# A minibinder for a WbqC-like protein

The target is a WbqC-like protein from Porphyromonas.

Target sequence: MSSYTSRSLLSILMTLLSTAYFPPIQYFSKLYAASGGPVYLEAYESFVKQTYRSRCLIVEARGAQMLSIPVEHGTGRKQTIRELRLSSHGSWQRSHIQAIRTAYGPSPFFEYYWDDIEAELKRQWVHLWDLNLSMIELIASMIDLDICLRETSDYIAPTDSPDDWRYRIRPKHTEADPTFVAPPYYQPFALRHGFVPNASILDLLFNMGPEALIALHKSIVPPKQ

Starting binder sequence: MSKRLRKLQKALVKFAKNRAKQYPGSTLEIEFKDGYFKYKIYFDDDSSSPEFSGKIPLTERKR

The two are predicted to dock like this:
């Protein structure tokens, strides 16, 4: 039996992300860097708790607040992230809508973008994957970011690839990312608690609007030759 | 002018004003011309060039 594993050429060259709920600016910086080329979302992994897969960081009057989508706790260890169902209980949609409205009501572009985002959040979603993908595409369209998202066709084993971001963009214990710098921009409450870097893309959208793309451009640090 | 375009114009003015507020004593110039929103922020009233500027098309975005 061979002791080595060949990597597919595609996996070496691809940008690979997890799914994410209203992902941080860093996540969108990888979409921006792809320049409309394909970005692969890992569809076959198991759910990883306490990550941006189901959580987003918003910035409100008292500081940063994490919003978490409740997911079903199945007994199936074979259940993929693609198949993961949202909890049908509780009022998470209403709770998140109210939290976002409270945090971003004073932001310049809230009234301009909010109705479309609220309508999308209010849909009856079954799977986390579908909700997250819809929101990523909606926000990309709003900021005029050209994206090409593809699902993986099988689980991709973790690699040393510099473009495998599935486990490197996280709320806690974040590894250094030499290709990303959090862009500065106006936050309504920064005088109270300081600027909160790398918040949800919602924070950038509602505060920068059409100039969100410029902020994403400034967030990119080219890799060293 | 559509209601959505009016919301965009209102948002752009608020955006430019908020950015200028970060720099006490700065001067903000705003102009709606030729289908664009333009703004310039000067830190020094005597400067011939703005510290920040932007030119944003007044086009409605779908969705």
């Amino acid at each position: 039996m061979s002791s080595y594993t060949s990597r597919s050429l595609l996996s070496i060259l691809m940008t690979l992300l997890s799914t994410a709920y209203f992902p941080p600016i860093q996540y969108f910086s990888k979409l921006y860097a792809a320049s409309g080329g394909p970005v692969y979302l890992e569809a076959y992994e198991s759910f990883v708790k306490q990550t941006y897969r189901s959580r987003c960081l918003i910035v409100e009057a008292r500081g940063a607040q994490m919003l978490s989508i409740p997911v079903e706790h199945g007994t199936g260890r074979k259940q993929t992230i693609r198949e993961l169902r949202l909890s049908s209980h509780g009022s998470w949609q209403r709770s998140h809508i109210q939290a976002i409205r409270t945090a971003y009501g004073p932001s310049p572009f809230f009234e301009y973008y909010w109705d479309d985002i609220e309508a999308e959040l209010k849909r009856q979603w079954v799977h986390l994957w579908d909700l997250n993908l819809s929101m990523i595409e909606l926000i990309a369209s709003m900021i005029d970011l050209d994206i090409c998202l593809r699902e993986t066709s099988d689980y991709i084993a973790p690699t040393d690839s510099p473009d495998d971001w599935r486990y490197r963009i996280r709320p806690k214990h974040t590894e250094a990312d030499p290709t990303f710098v959090a862009p500065p921009y106006y936050q309504p409450f920064a005088l109270r608690h300081g600027f909160v870097p790398n918040a949800s893309i919602l924070d950038l959208l509602f505060n920068m609007g059409p100039e969100a793309l410029i902020a994403l451009h400034k967030s990119i640090v080219p890799p060293k030759q | 002018m559509s209601k959505r375009l009016r919301k965009l114009q209102k948002a752009l003015v608020k955006f430019a004003k908020n950015r200028a507020k970060q720099y006490p004593g700065s001067t903000l110039e705003i102009e709606f011309k030729d289908g664009y929103f333009k703004y310039k922020i000067y830190f020094d009233d005597d400067s011939s060039s703005p510290e920040f500027s932007g030119k944003i098309p007044l086009t409605e975005r779908k969705r």

All structures and binding outcomes described here are computed predictions, not measurements.

## Helix 1 and the C-terminal tail

Round 1 makes two swaps in the binder's helix 1, p.Arg4Lys and p.Phe15Leu. Arg4 lies against target Tyr112, hydrogen-bonds to its backbone and forms a salt bridge with target Asp116, while Phe15 covers target Pro108, Phe109, Met208 and Glu211. The predicted effect on binding is neutral, so the starting design remains the incumbent, the best so far.

Lys4 keeps only the packing, and Leu15 trades target Glu211 for Tyr186. The salt bridges from binder Lys7 to target Asp115 and from binder Arg19 to target Glu211 also disappear, suggesting that neither is essential.

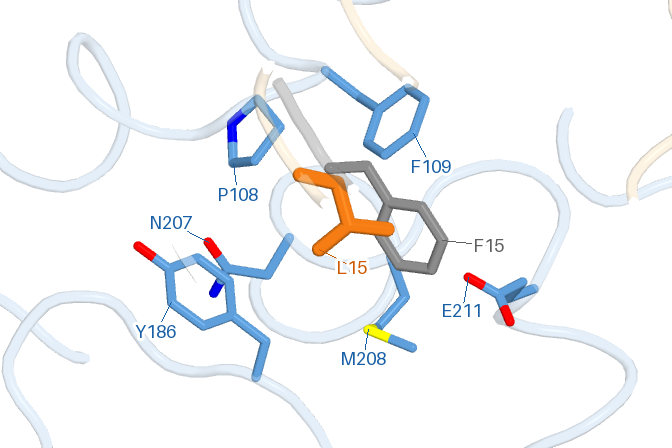
The p.Phe15Leu swap, with the old side chain gray, the new one orange, and target residues including Pro108, Phe109 and Met208 blue. Dashes in these pictures mark polar contacts in a single prediction; some don't hold up in repeat predictions, and the text doesn't count them.

Round 2 combines p.Lys14Met with p.Phe15Gly, removing the same ring. Lys14 rests on target Pro108 and hydrogen-bonds to the backbone of target Pro106. Computationally, this variant binds comparably to the incumbent, which stays. Met14 keeps only the packing, and Gly15 merely grazes target Pro108. Both the ring and the hydrogen bond appear dispensable here.

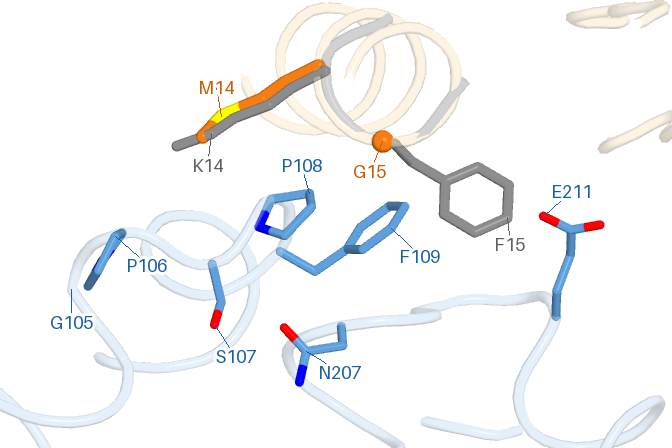
The p.Lys14Met and p.Phe15Gly swaps beside target Pro106, Pro108 and Phe109.

Round 3 brings p.Leu8Ile in the helix and p.Arg61Lys in the tail. Leu8 sits against target Tyr112, which Arg61 only brushes. The predicted outcome for binding is a steep decline. The variant cannot be placed reliably on the target, so contacts offer no explanation, although both swaps are chemically conservative.

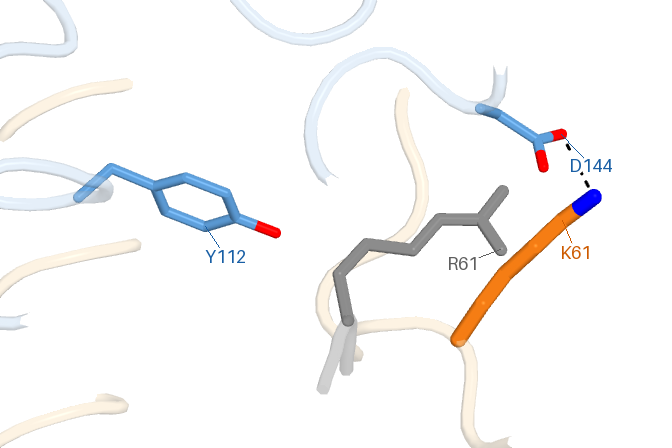
The p.Arg61Lys swap with target Tyr112 and Asp144.

Round 4 tries p.Arg4Tyr and p.Arg63Lys. Arg4 engages target Tyr112 and Asp116, and Arg63 skims target Asp116 and Met142. The variant's predicted affinity is maintained, and the incumbent stays. Tyr4 only brushes the old partners, and Lys63 just reaches target Ser141. Binder Lys7 and Arg61 gain contacts with target Tyr112, which may compensate.

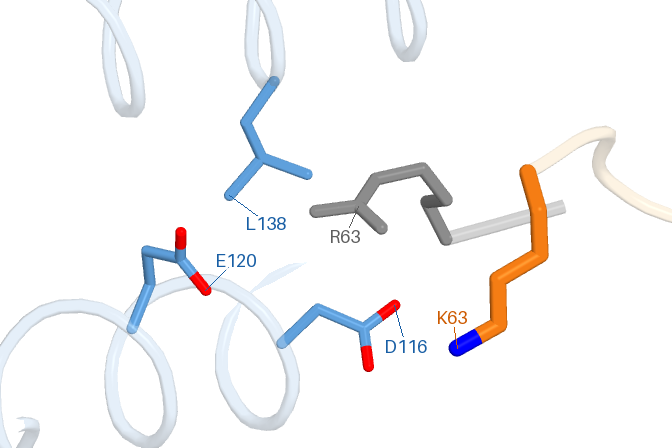
The p.Arg63Lys swap with target Asp116, Glu120 and Leu138.

## Strand 3, the tail and the far half of helix 1

Round 5 pairs p.Ile56Leu with p.Arg63Leu. Ile56, on strand 3, lies against target Pro210 and Glu211, while Arg63 has only glancing contacts. The predicted effect is strongly unfavorable for binding. Leu56 loses target Pro210, and Leu63 remains peripheral. Isoleucine's branch near the backbone may fit the proline better, though the swaps are not tested separately.

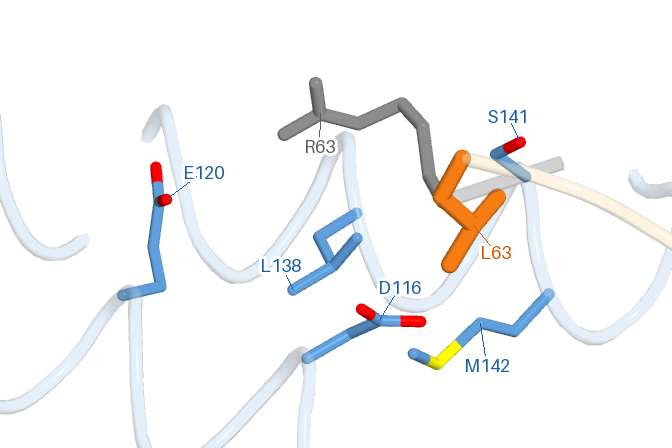
The p.Arg63Leu swap near target Asp116, Leu138 and Ser141.

Round 6 introduces p.Arg19Tyr and p.Arg61Lys. Arg19 pairs with the charge of target Glu211, and Arg61 grazes target Tyr112. In the model, this variant binds far less well than the incumbent.

The binder shifts, Tyr19 rests on target Tyr186, and Lys61 finds no lasting partner. Target Glu211 loses the salt bridge and its packing with binder Phe15 and Ile56. That may matter, but p.Arg61Lys, shared with round 3, is also a suspect.

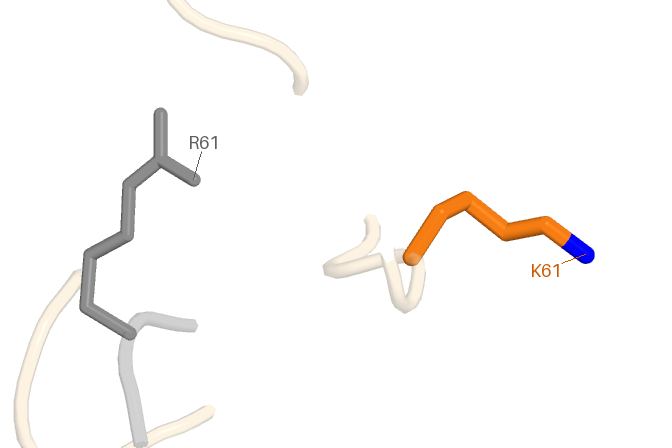
The p.Arg61Lys swap, with the old binder laid onto the new pose and no target residue near enough to draw.

Round 7 makes p.Asn18Leu and p.Arg61Leu. Asn18 leans on target Tyr186, and Arg61 lightly meets target Tyr112. The computed outcome for binding is a large decline. Leu18 adds target Pro108 and Leu61 keeps the faint contact, but the binder moves, separating its Phe15 and Arg19 from target Glu211 and its Gln22 from target Tyr186. The wider disturbance may outweigh the local hydrophobic gain.

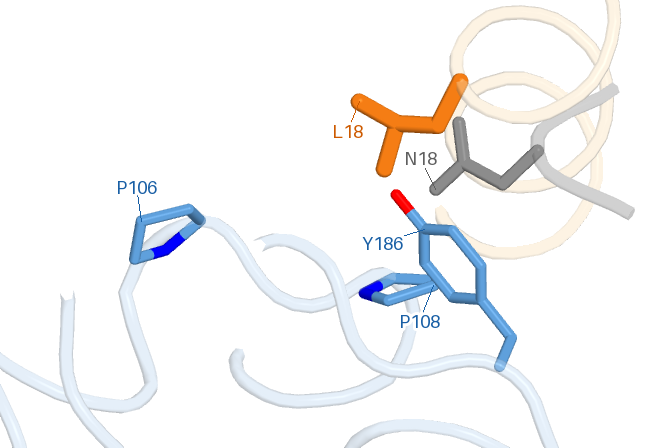
The p.Asn18Leu swap with target Pro106, Pro108 and Tyr186.

Round 8 tests p.Phe15Tyr and p.Arg63Tyr. Phe15 occupies the patch around target Phe109 and Met208, and Arg63 skims target Asp116 and Met142. The variant's predicted affinity decreases.

Tyr63 settles against target Tyr112, Tyr113, Asp116 and Met142, hydrogen-bonding to the aspartate. Tyr15 reaches target Tyr186, but binder positions 15, 19 and 39 all lose contacts with target Glu211. Gains at the tail apparently fail to offset changes elsewhere.

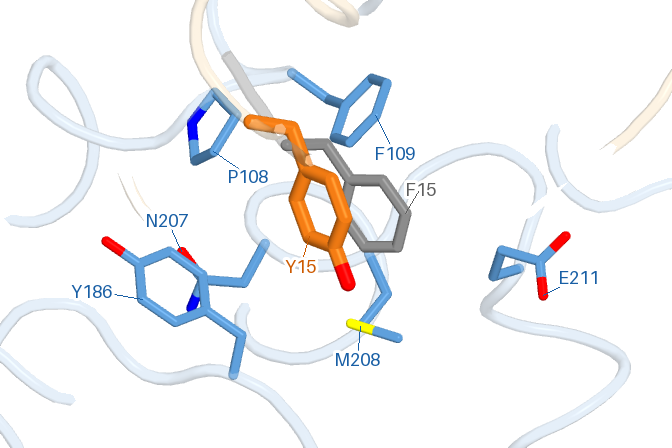
The p.Phe15Tyr swap among target Phe109, Tyr186, Met208 and Glu211.

Round 9 combines p.Phe15Glu and p.Asn18Arg, replacing the ring on that same patch and the asparagine on target Tyr186. The modelled effect is highly unfavorable for binding. Glu15 retains only target Pro108 and Phe109, Arg18 stays on target Tyr186, and binder Lys14 and Gln22 lose their contacts. Since glycine is tolerated at position 15, a charge against nonpolar surface is a likelier problem than the missing ring, though Arg18 may contribute.

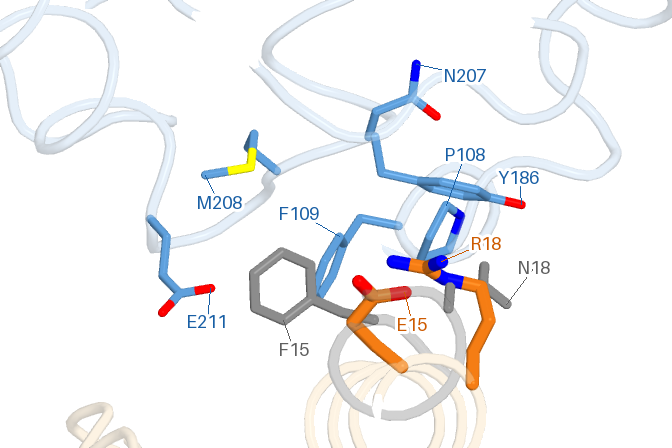
The p.Phe15Glu and p.Asn18Arg swaps with target Pro108, Phe109 and Tyr186.

## The loops, the sheet and the middle of helix 1

Round 10 makes p.Tyr23His and p.Ser49Asn, at loop positions with no persistent target contact. Computationally, this variant binds better than the incumbent and replaces it, so both swaps are carried forward.

Neither new residue holds the target. However, binder Gln22 now hydrogen-bonds to the backbones of target Gln187 and Pro188, and binder Arg19 meets target Tyr186, while binder Phe15 leaves target Glu211. The benefit seems indirect, perhaps a subtle reseating of the helix end, and cannot be assigned to either swap.

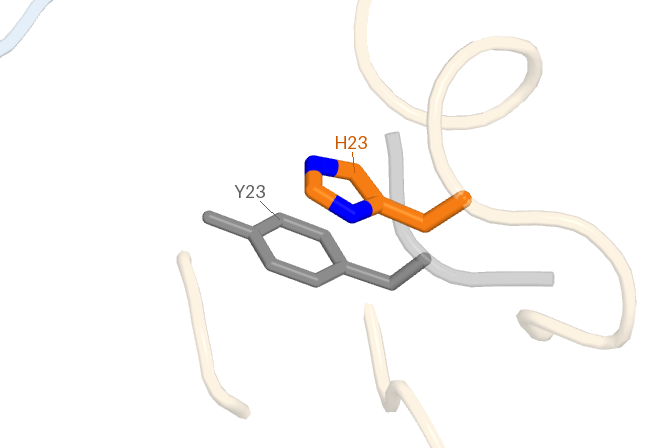
The p.Tyr23His swap, with no target residue close enough to show.

Round 11 changes the sheet with p.Tyr39Phe and p.Gly54Met. Tyr39 lies against target Glu211 and hydrogen-bonds to it, while Gly54 just reaches the same residue. The expected outcome for binding is a sharp decline. No dependable pose emerges, so the cause is uncertain: phenylalanine lacks the bonding hydroxyl, and methionine may crowd the space that glycine leaves open.

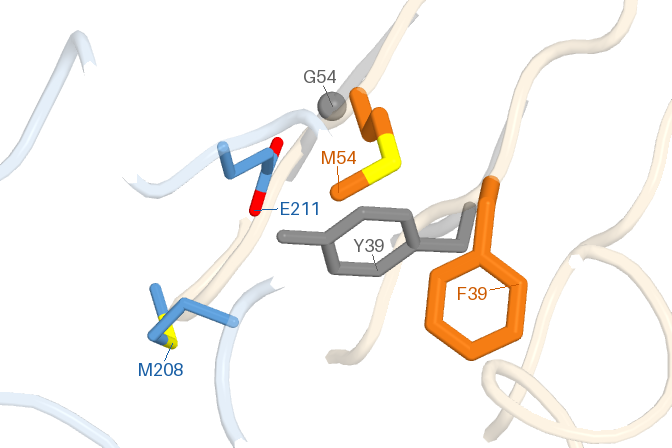
The p.Tyr39Phe and p.Gly54Met swaps laid onto the earlier design's pose, beside target Met208 and Glu211.

Round 12 tries p.Leu12Phe and p.Lys14Arg. Leu12 touches target Phe109, and Lys14 engages target Pro106 and Pro108. The variant's computed affinity falls. Both new residues keep the packing, but Arg14 lacks the backbone hydrogen bond, and binder Arg4, Lys7 and Ile56 lose contacts even as others form. The bulkier ring may alter how the helix sits.

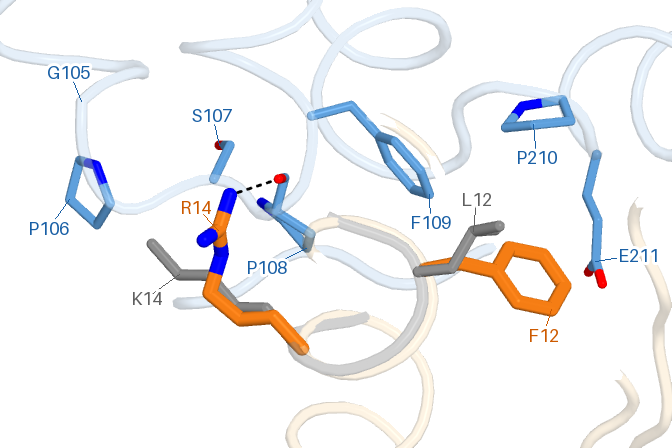
The p.Leu12Phe and p.Lys14Arg swaps with target Pro106, Pro108 and Phe109.

Round 13 pairs p.Glu51Lys with p.Arg61Tyr. Glu51, on strand 3, has no stable target partner, and Arg61 grazes target Tyr112 and Met142. The predicted effect is favorable for binding, and both swaps pass into the new incumbent.

Tyr61 nestles against target Tyr112, Tyr113, Asp116 and Met142, with hydrogen bonds to Tyr112 and Asp116. The backbone of binder Lys62 bonds to target Ser141, and binder Arg63 forms a salt bridge with target Asp116. A ring bearing a hydroxyl suits this mixed nonpolar and acidic surface. Lys51 stays unengaged, so the tyrosine is the likelier cause, though it is not tested alone.

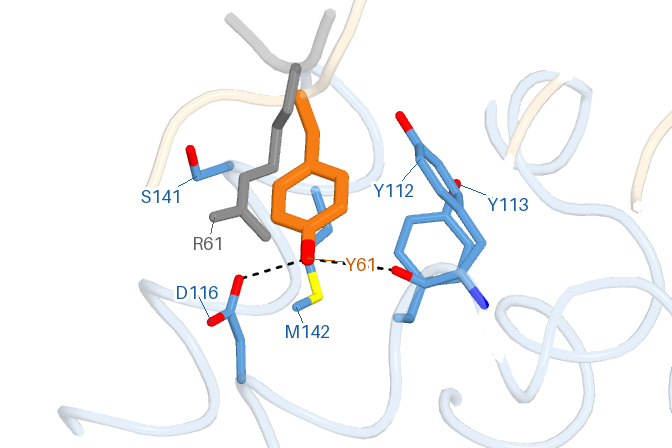
The p.Arg61Tyr swap with target Tyr112, Tyr113, Asp116 and Met142.

## Around target Phe109 and Glu211

Round 14 introduces p.Leu8Glu and p.Ile56Arg. Leu8 rests on target Tyr112, and Ile56 on target Pro210 and Glu211. In the prediction, this variant binds much less well than the incumbent. Glu8 keeps its partner, Arg56 keeps only the proline, and binder Tyr61 loses its hydrogen bonds to target Tyr112. Salt bridges appear elsewhere, but probably cannot repay the cost of partly shielding the new charges from water.

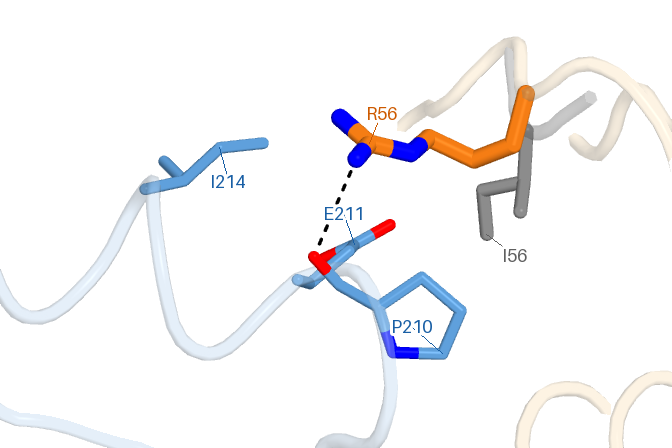
The p.Ile56Arg swap beside target Pro210, Glu211 and Ile214.

Round 15 makes p.Leu12Lys and p.Lys62Pro. Leu12 contacts target Phe109, and the Lys62 backbone bonds to target Ser141. The modelled outcome for binding is a large decline. Lys12 still meets the ring, Pro62 loses the bond, and binder Arg19 and Tyr61 lose polar contacts. A charge beside nonpolar surface, a tail constrained by proline, or both could be responsible.

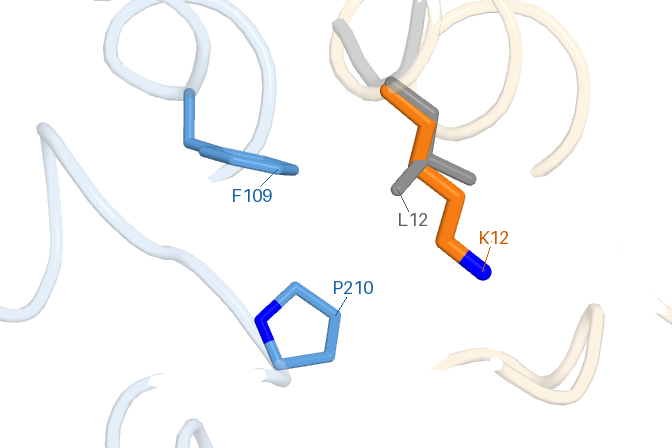
The p.Leu12Lys swap with target Phe109 and Pro210.

Round 16 tests p.Leu12Trp and p.Arg19Tyr. Leu12 sits on target Phe109, while Arg19 spans target Tyr186 and Glu211. The variant's predicted affinity drops. Trp12 spreads onto target Pro210 and Glu211, binder Ile56 loses that proline, and Tyr19 keeps only target Tyr186. The large indole may displace a useful neighbor, and the lost charge pairing may add to the cost.

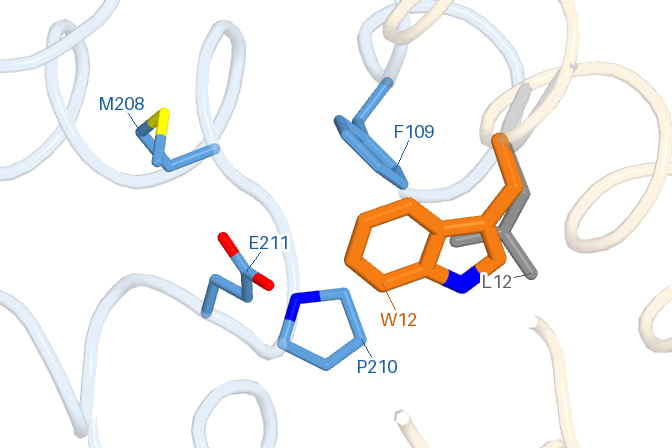
The p.Leu12Trp swap among target Phe109, Met208, Pro210 and Glu211.

Round 17 combines p.Lys14Glu and p.Tyr39Trp. Lys14 engages target Pro106 and Pro108, and Tyr39 holds target Glu211. The computed effect is unfavorable for binding. Trp39 preserves both packing and hydrogen bond, whereas Glu14 keeps only target Pro108. Binder Arg19 loses its partners, and binder Gln22 its bond to target Gln187. The reversed charge or the larger ring may unsettle the helix end.

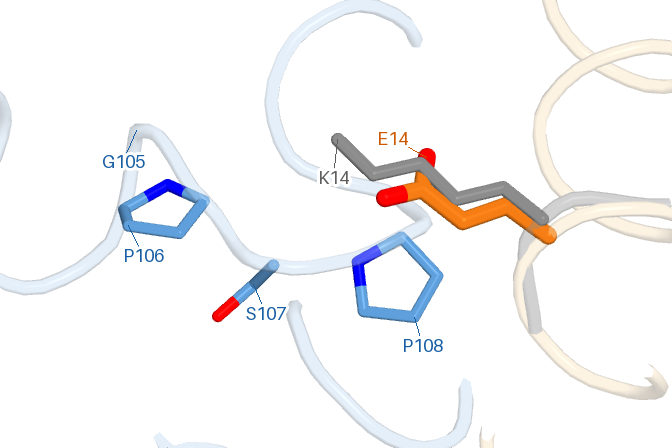
The p.Lys14Glu swap beside target Gly105, Pro106, Ser107 and Pro108.

## The interface as a whole

The best design comes from round 13 and carries p.Tyr23His, p.Ser49Asn, p.Glu51Lys and p.Arg61Tyr. It is predicted to bind far better than the start, with a confidently modelled interface.

Final binder sequence: MSKRLRKLQKALVKFAKNRAKQHPGSTLEIEFKDGYFKYKIYFDDDSSNPKFSGKIPLTEYKR

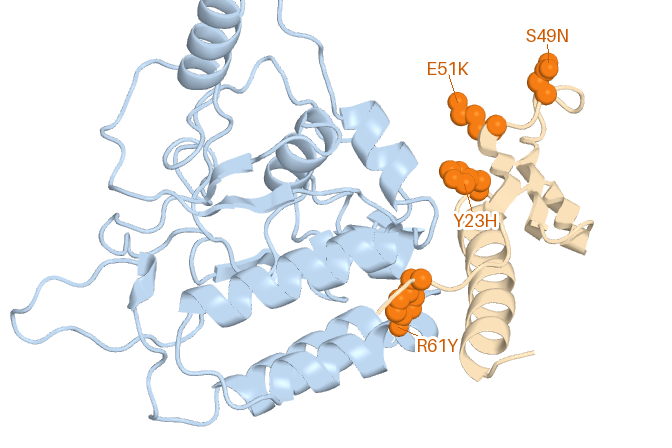
The final complex, with the target pale blue, the binder pale orange and side chains that differ from the start as orange spheres.

Because swaps come in pairs, preferences at single positions are inferences. The predictions favor a binder with moderately sized nonpolar side chains at the center: Leu8 on target Tyr112, Ala11 and Leu12 on target Phe109, and Ile56 on target Pro210. Binder positions 4 and 15 are more permissive, the latter accepting leucine or even glycine.

Around this center, the predictions favor polar groups with partners: binder Tyr39 and Arg19 at target Glu211, and binder Gln22 at the backbone of target Gln187 and Pro188. In the tail, they favor tyrosine at binder position 61, reaching target Tyr112, Tyr113, Asp116 and Met142.

They weigh against charges at binder positions 8, 12, 15 and 56, large rings at 12, lysine or leucine at 61, and proline at 62. Even exchanging leucine and isoleucine at 8 or 56 accompanies a large predicted loss, so this target appears to ask for the shape of a side chain as well as its hydrophobicity.